How does a binder grip a site made largely of loops, where proline and aromatic rings lie among histidines, arginines and exposed backbone? It has to cover nonpolar surface while leaving polar groups with partners. That is the problem posed by this NlpC/P60 domain-containing protein from Novosphingobium.

Target sequence: MTANTHEPEFAEAFAKAARWLVGVPFRLHGRDPRTGLDCVGVLASAGAAAGAAWTLPSGYALRHARVPDLDGLAAGLGFVPASGTARCGDVLALRPGPGQVHFAIATAGQRFVHAHAGLGRVVEGRLPESWPRLFHWRPARPRQSEG

Starting binder: GNEETRRRLRRQGRRLVREFRRENEGEALLKADRFLEDFERALGQEVPSEEDIDDFEVAAWAFSEGFSPRIRRLYWPLMEEFWDLVDRVREENR

This is the structural model for those sequences.
């Protein structure tokens, strides 16, 4: 099975998995929550814990906007474009600066889990208002059961 | 050429940090210092190493979280020109 964002309650499981990563050390290129994560590592770890079997491009490609079709990538992972108020399980792509993309997972109350380089760990909190939002994605709605 | 661009970028980076210090205090100033140190180290190389670019990326990310709109307006064109330079020197040295 590939991406399973269509299963009931994926959004809740994904956000809950992300919250369990709070406190994990920040580590550029990190993919193992026991040793450290960057923002792509948070996505991968939370996705895996929620039952997704994703194949992601390199973290460098993602963080440096070297993926020419991020919406297409997101669609392949089972996400769709969204707008308005972030909902549990949504993913935002933010642009802290030119050539940089940062990812955050929405939980509740306009709070997000993300890897925070300045604090040296994964945190849950409000995002800097100074960071432009590039994309907003949402797990696709559940569909009829598959046989 | 590239050396003129490096000199301009050094001046603009120092200006950015100076302006940031006028609005900020405490731990934010340590992030500004680390940003400038890593920025100037990368600029001091004809072709910045991958390790120096990684260090700078982390420092820049941490520094940028607290920007006011005024500081972000200074930051954005500086970083555009910096990445253009890095891309250019890497292409020239392929």
């Amino acid at each position: 099975m590939t991406a399973n964002t269509h299963e009931p309650e994926f959004a809740e499981a994904f956000a809950k998995a992300a919250r369990w990563l709070v406190g994990v050390p920040f580590r550029l290129h990190g993919r193992d929550p026991r040793t450290g994560l960057d923002c792509v590592g948070v996505l991968a770890s939370a996705g895996a814990a929620a039952g997704a079997a994703w194949t992601l491009p390199s973290g460098y490609a993602l963080r440096h906007a070297r993926v020419p079709d991020l919406d297409g990538l997101a669609a392949g992972l089972g996400f769709v474009p969204a707008s308005g108020t972030a909902r549990c399980g949504d993913v935002l792509a933010l642009r802290p600066g030119p050539g940089q993309v940062h990812f955050a997972i929405a939980t509740a109350g306009q709070r997000f889990v993300h890897a925070h380089a300045g604090l040296g760990r994964v945190v849950e909190g409000r995002l800097p208002e100074s960071w432009p939002r590039l994309f907003h994605w949402r797990p696709a709605r559940p569909r009829q059961s598959e046989g | 050429g590239n050396e003129e661009t490096r000199r301009r970028l050094r001046r603009q980076g120092r200006r950015l940090v100076r302006e940031f210090r006028r609005e900020n205090e405490g731990e934010a100033l340590l992030k500004a210092d680390r940003f400038l140190e890593d920025f100037e180290r990368a600029l001091g190389q004809e072709v910045p190493s991958e390790e120096d670019i990684d260090d700078f990326e982390v420092a820049a990310w941490a520094f940028s979280e607290g920007f006011s709109p005024r500081i972000r307006r200074l930051y954005w064109p500086l970083m555009e020109e910096f990445w253009d330079l890095v891309d250019r020197v890497r292409e020239e040295n392929r």

All structures and changes in binding described here are predictions, not measurements. Each variant carries replacements in the binder and is compared with the parent, the best design so far.

## W76→N

What happens when small, polar asparagine replaces W76, which lies against target R95, G97, P98 and P132?

The variant ranks lower. It has no reliable bound pose, but an amide probably cannot cover the loop as the broad indole ring does.

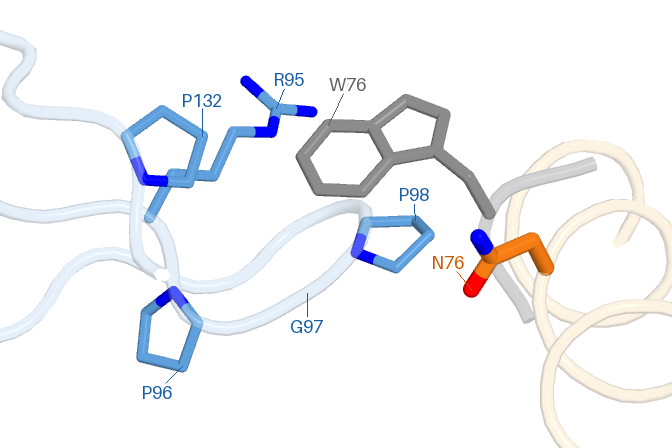
W76→N near target R95, P98 and P132, with the old side chain gray, the new one orange and target residues blue. Only one of the repeated predictions is pictured each time, with dashes for its possible hydrogen bonds; some don't hold up in repeat predictions, and the text doesn't count them.

## K31→H/R72→L

K31 has no lasting target contact, while R72 hydrogen-bonds to the backbone of target P96 and S130. How do histidine and leucine compare?

The modelled interface improves greatly, and both replacements are carried forward. H31 meets target G118, L72 rests on target P96, S130 and P132, and binder W61 shifts onto target Q100 and V101. Nonpolar packing may suit the prolines, though neither replacement can be credited alone.

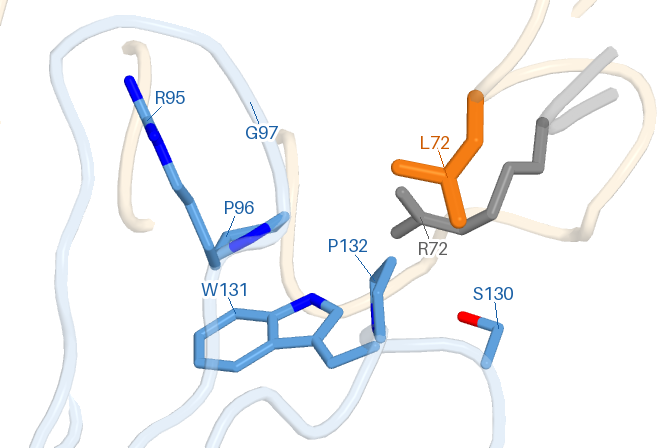
R72→L beside target P96, S130 and P132.

## D54→Q

D54 touches target L28 and hydrogen-bonds to target H29. What does longer, neutral glutamine change?

The ranking hardly moves, and the parent stays. Q54 keeps the leucine contact without the hydrogen bond, suggesting that this bond contributes little.

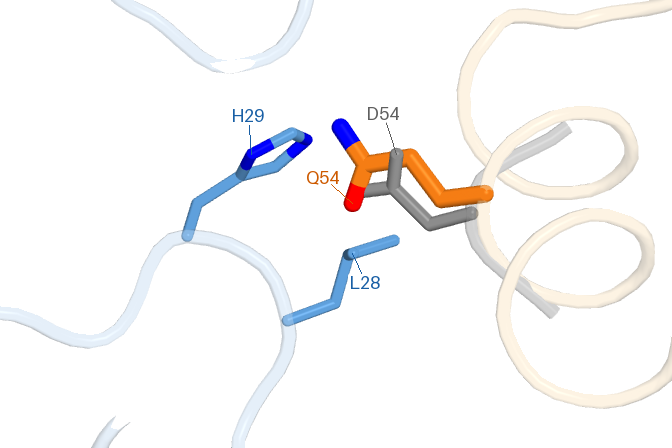
D54→Q beside target L28 and H29.

## W76→Q

W76 now spans target R95 to P98 and hydrogen-bonds to the backbone of target P96. How does glutamine fare here?

It is expected to make a much weaker binder, and no dependable pose emerges. Glutamine can also donate a hydrogen bond, so the missing ring surface is the likelier cause.

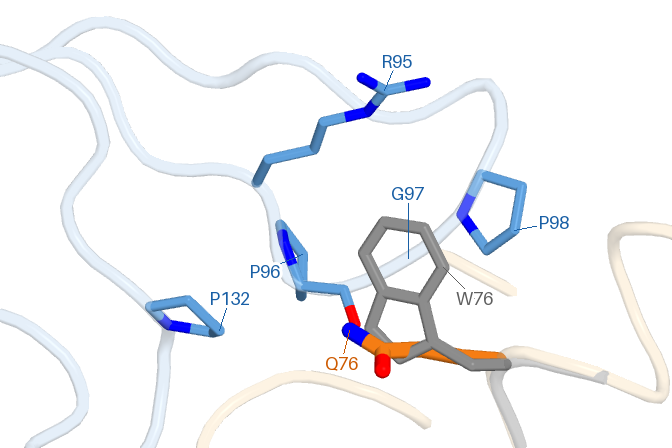
W76→Q, overlaid on the parent's pose, near target R95 to P98.

## E65→R/E80→D

E65 contacts target W131 and hydrogen-bonds to target H116 and the backbone of A117 and G118; E80 touches target P98. What follows from reversing one charge and shortening the other side chain?

The variant ranks far worse and cannot be placed with confidence. Arginine cannot accept hydrogen bonds as glutamate does, and aspartate has less reach; either could contribute.

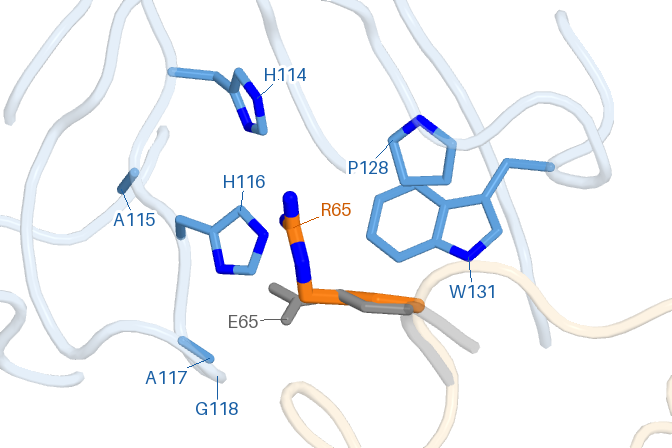
E65→R, overlaid on the parent's pose, near target H116, A117 and G118.

## Y75→F/W76→Y

Y75 touches target G97 and hydrogen-bonds to target Q100, while W76 covers target R95 to P98. Does it matter which aromatic rings sit here?

The modelled interaction gets much weaker, leaving the pose uncertain. The lost hydroxyl at 75, the smaller ring at 76, or both may be responsible.

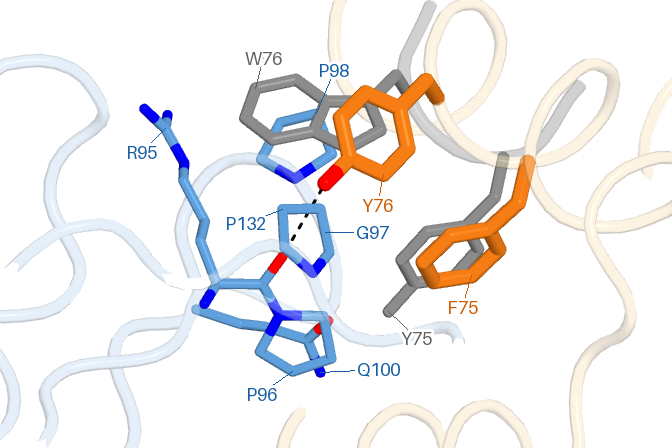
Y75→F/W76→Y near target R95 to P98 and Q100.

## E65→Y

What if tyrosine takes over from E65, with its hydrogen bonds to target H116, A117 and G118?

This variant ranks higher and becomes the parent. Y65 hydrogen-bonds to target H114 and nestles against target H114, H116, P128 and W131. Binder S64 also gains contact with target W131, and binder W83 bonds to the backbone of target P98. A ring with a polar tip plausibly suits this ring-lined patch.

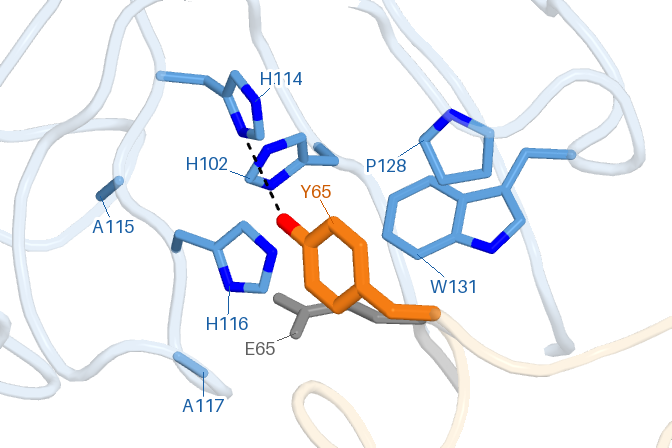
E65→Y among target H114, H116, P128 and W131.

## D87→P

D87, in the fourth helix, only grazes target H64. What does proline do there?

The modelled interface deteriorates. P87 makes no lasting contact, and binder W61 trades target P96, V101 and H102 for L28. Proline may distort the helix and so shift contacts some distance away.

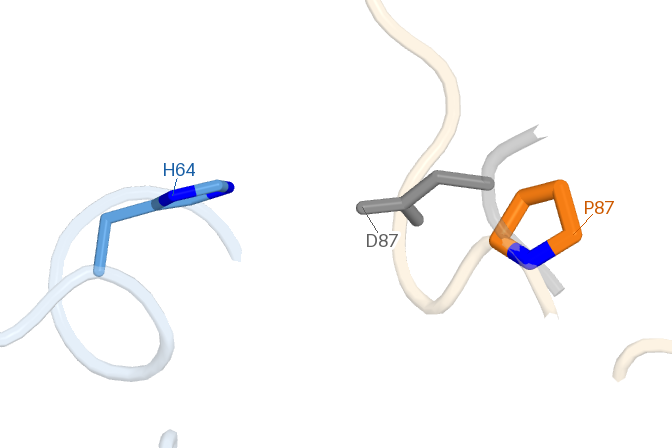
D87→P near target H64.

## Y65→L

Y65 sits among target H114, H116, P128 and W131. How does nonpolar leucine serve in its place?

The design ranks far lower. L65 still reaches target H116 and W131 but loses H114 and P128, suggesting that hydrophobicity cannot substitute for tyrosine's reach and hydrogen bond.

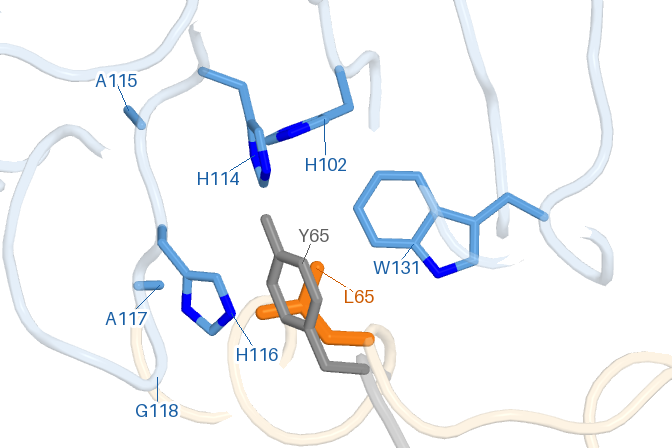
Y65→L near target H114, H116 and W131.

## W61→P/Y65→W

W61 contacts target P96, Q100, V101, H102 and W131, and Y65 bonds to target H114. What comes of proline at the first position and tryptophan at the second?

A much weaker binder is expected. W65 keeps tyrosine's packing partners without the hydrogen bond, while P61 only brushes target Q100 and A117. Losing the indole and straining the third helix probably matter, though the two replacements are not separated.

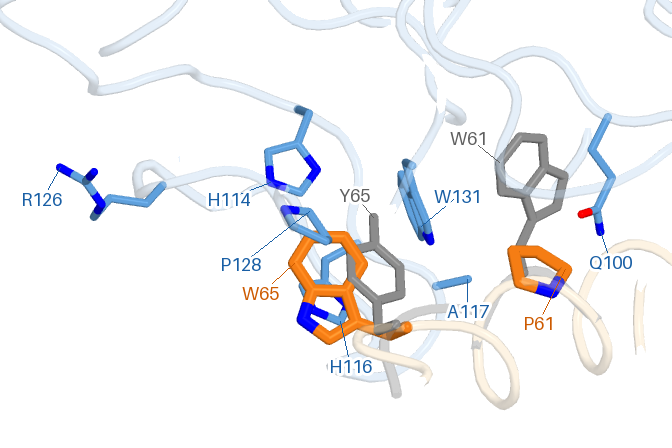
W61→P/Y65→W near target Q100, H114, H116 and W131.

## F67→P/L72→F

The backbone of loop residue F67 hydrogen-bonds to target S130, and L72 touches target P96 and S130. How does the interface respond to replacing both?

The variant ranks worse. P67 loses the hydrogen bond, F72 lies against target P96 and P132, and binder W61 leaves target W131. Proline's missing backbone NH or phenylalanine's bulk could explain it.

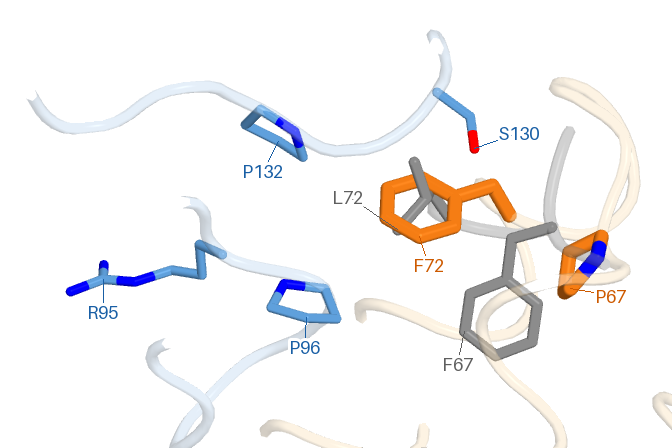
F67→P/L72→F near target P96, S130 and P132.

## E57→Y

E57 forms a salt bridge with target R63. What is the effect of exchanging its charge for a ring?

The modelled interaction gets weaker. Y57 touches target L28, R63 and Q100, while binder W61 moves from target P96, Q100 and V101 to F26, C39 and A117. The new packing apparently fails to offset the lost salt bridge and this rearrangement.

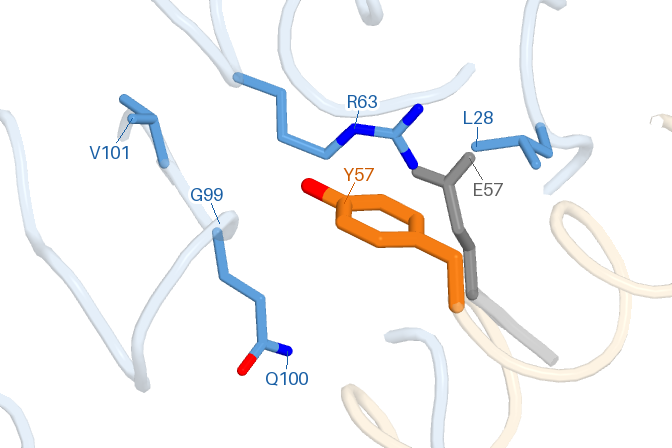
E57→Y near target L28, R63 and Q100.

## S68→H

Loop residue S68 makes only glancing contact with target S130. How does the larger histidine do?

It ranks lower. H68 finds no steady partner, and the contacts do not explain the drop.

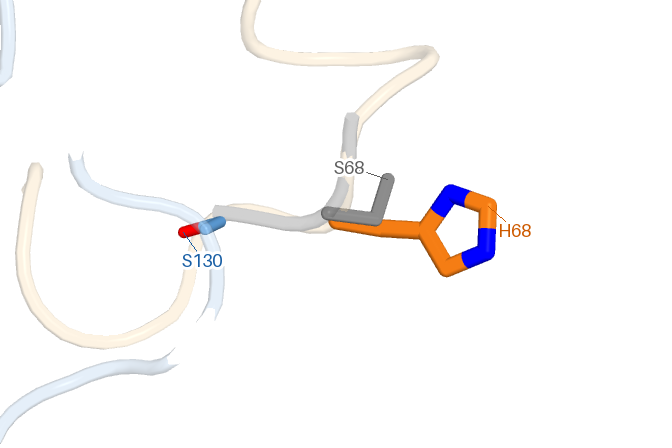
S68→H near target S130.

## Y65→S/W76→L

Y65 occupies the patch around target H114 and W131, and W76 covers target R95 to P98. What happens with smaller side chains at both?

The modelled interface deteriorates sharply, with no trustworthy pose. Lost ring surface is a likely cause, consistent with the single replacements at both positions.

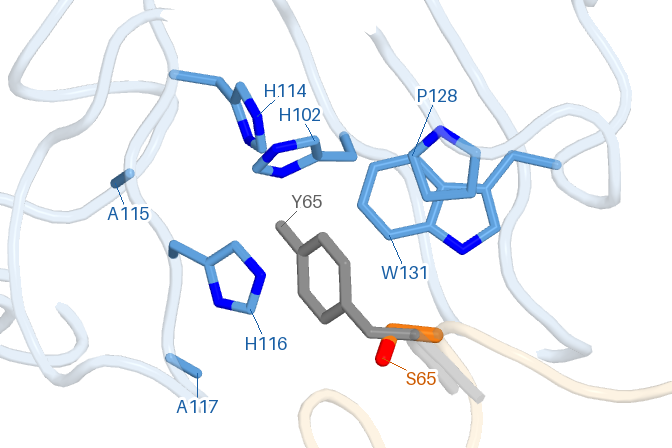
Y65→S near target H114, H116, P128 and W131.

## S64→V

S64 lies against target P96 and W131, with a backbone hydrogen bond to the latter. Where does valine leave the design?

It ranks better and is kept. V64 has the same partners and the same backbone bond, so the contacts alone give no explanation; its methyl groups may fit the two rings better than a hydroxyl does.

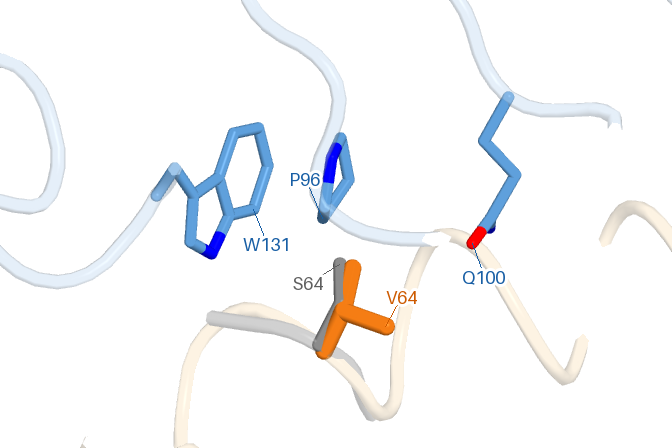
S64→V beside target P96, Q100 and W131.

## The resulting design

The best design overall carries K31→H/S64→V/E65→Y/R72→L and ranks far higher than the start, with a confidently predicted interface.

Final sequence: GNEETRRRLRRQGRRLVREFRRENEGEALLHADRFLEDFERALGQEVPSEEDIDDFEVAAWAFVYGFSPRILRLYWPLMEEFWDLVDRVREENR

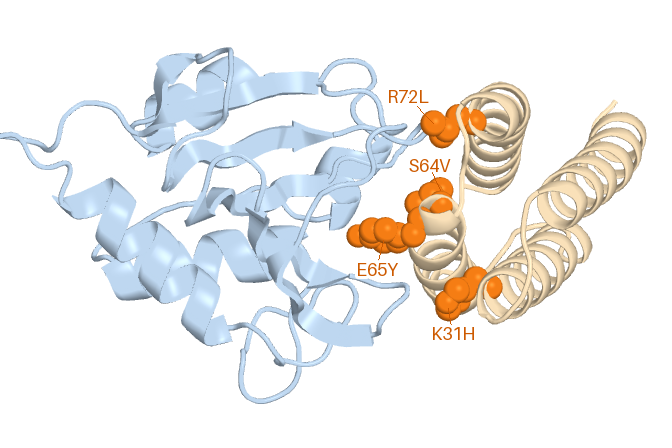
The final complex, with the target pale blue, the binder pale orange and side chains that differ from the start as orange spheres.

What does this target want from a binder? The predictions favor large aromatic side chains on the third and fourth helices: W61 around target Q100 to H102, Y65 reaching target H114, and W76 across target R95 to P98. Single replacements support 65 and 76, whereas the case for 61 is less direct.

Beside target P96, they favor compact nonpolar residues: valine at 64 and leucine at 72, the latter introduced only together with H31. They also favor keeping binder E57 opposite target R63, along with binder Y75 and the F67–S68 loop, while position 54 tolerates glutamine. They disfavor shrinking W76, putting leucine at 65, and introducing proline into the contacting helices.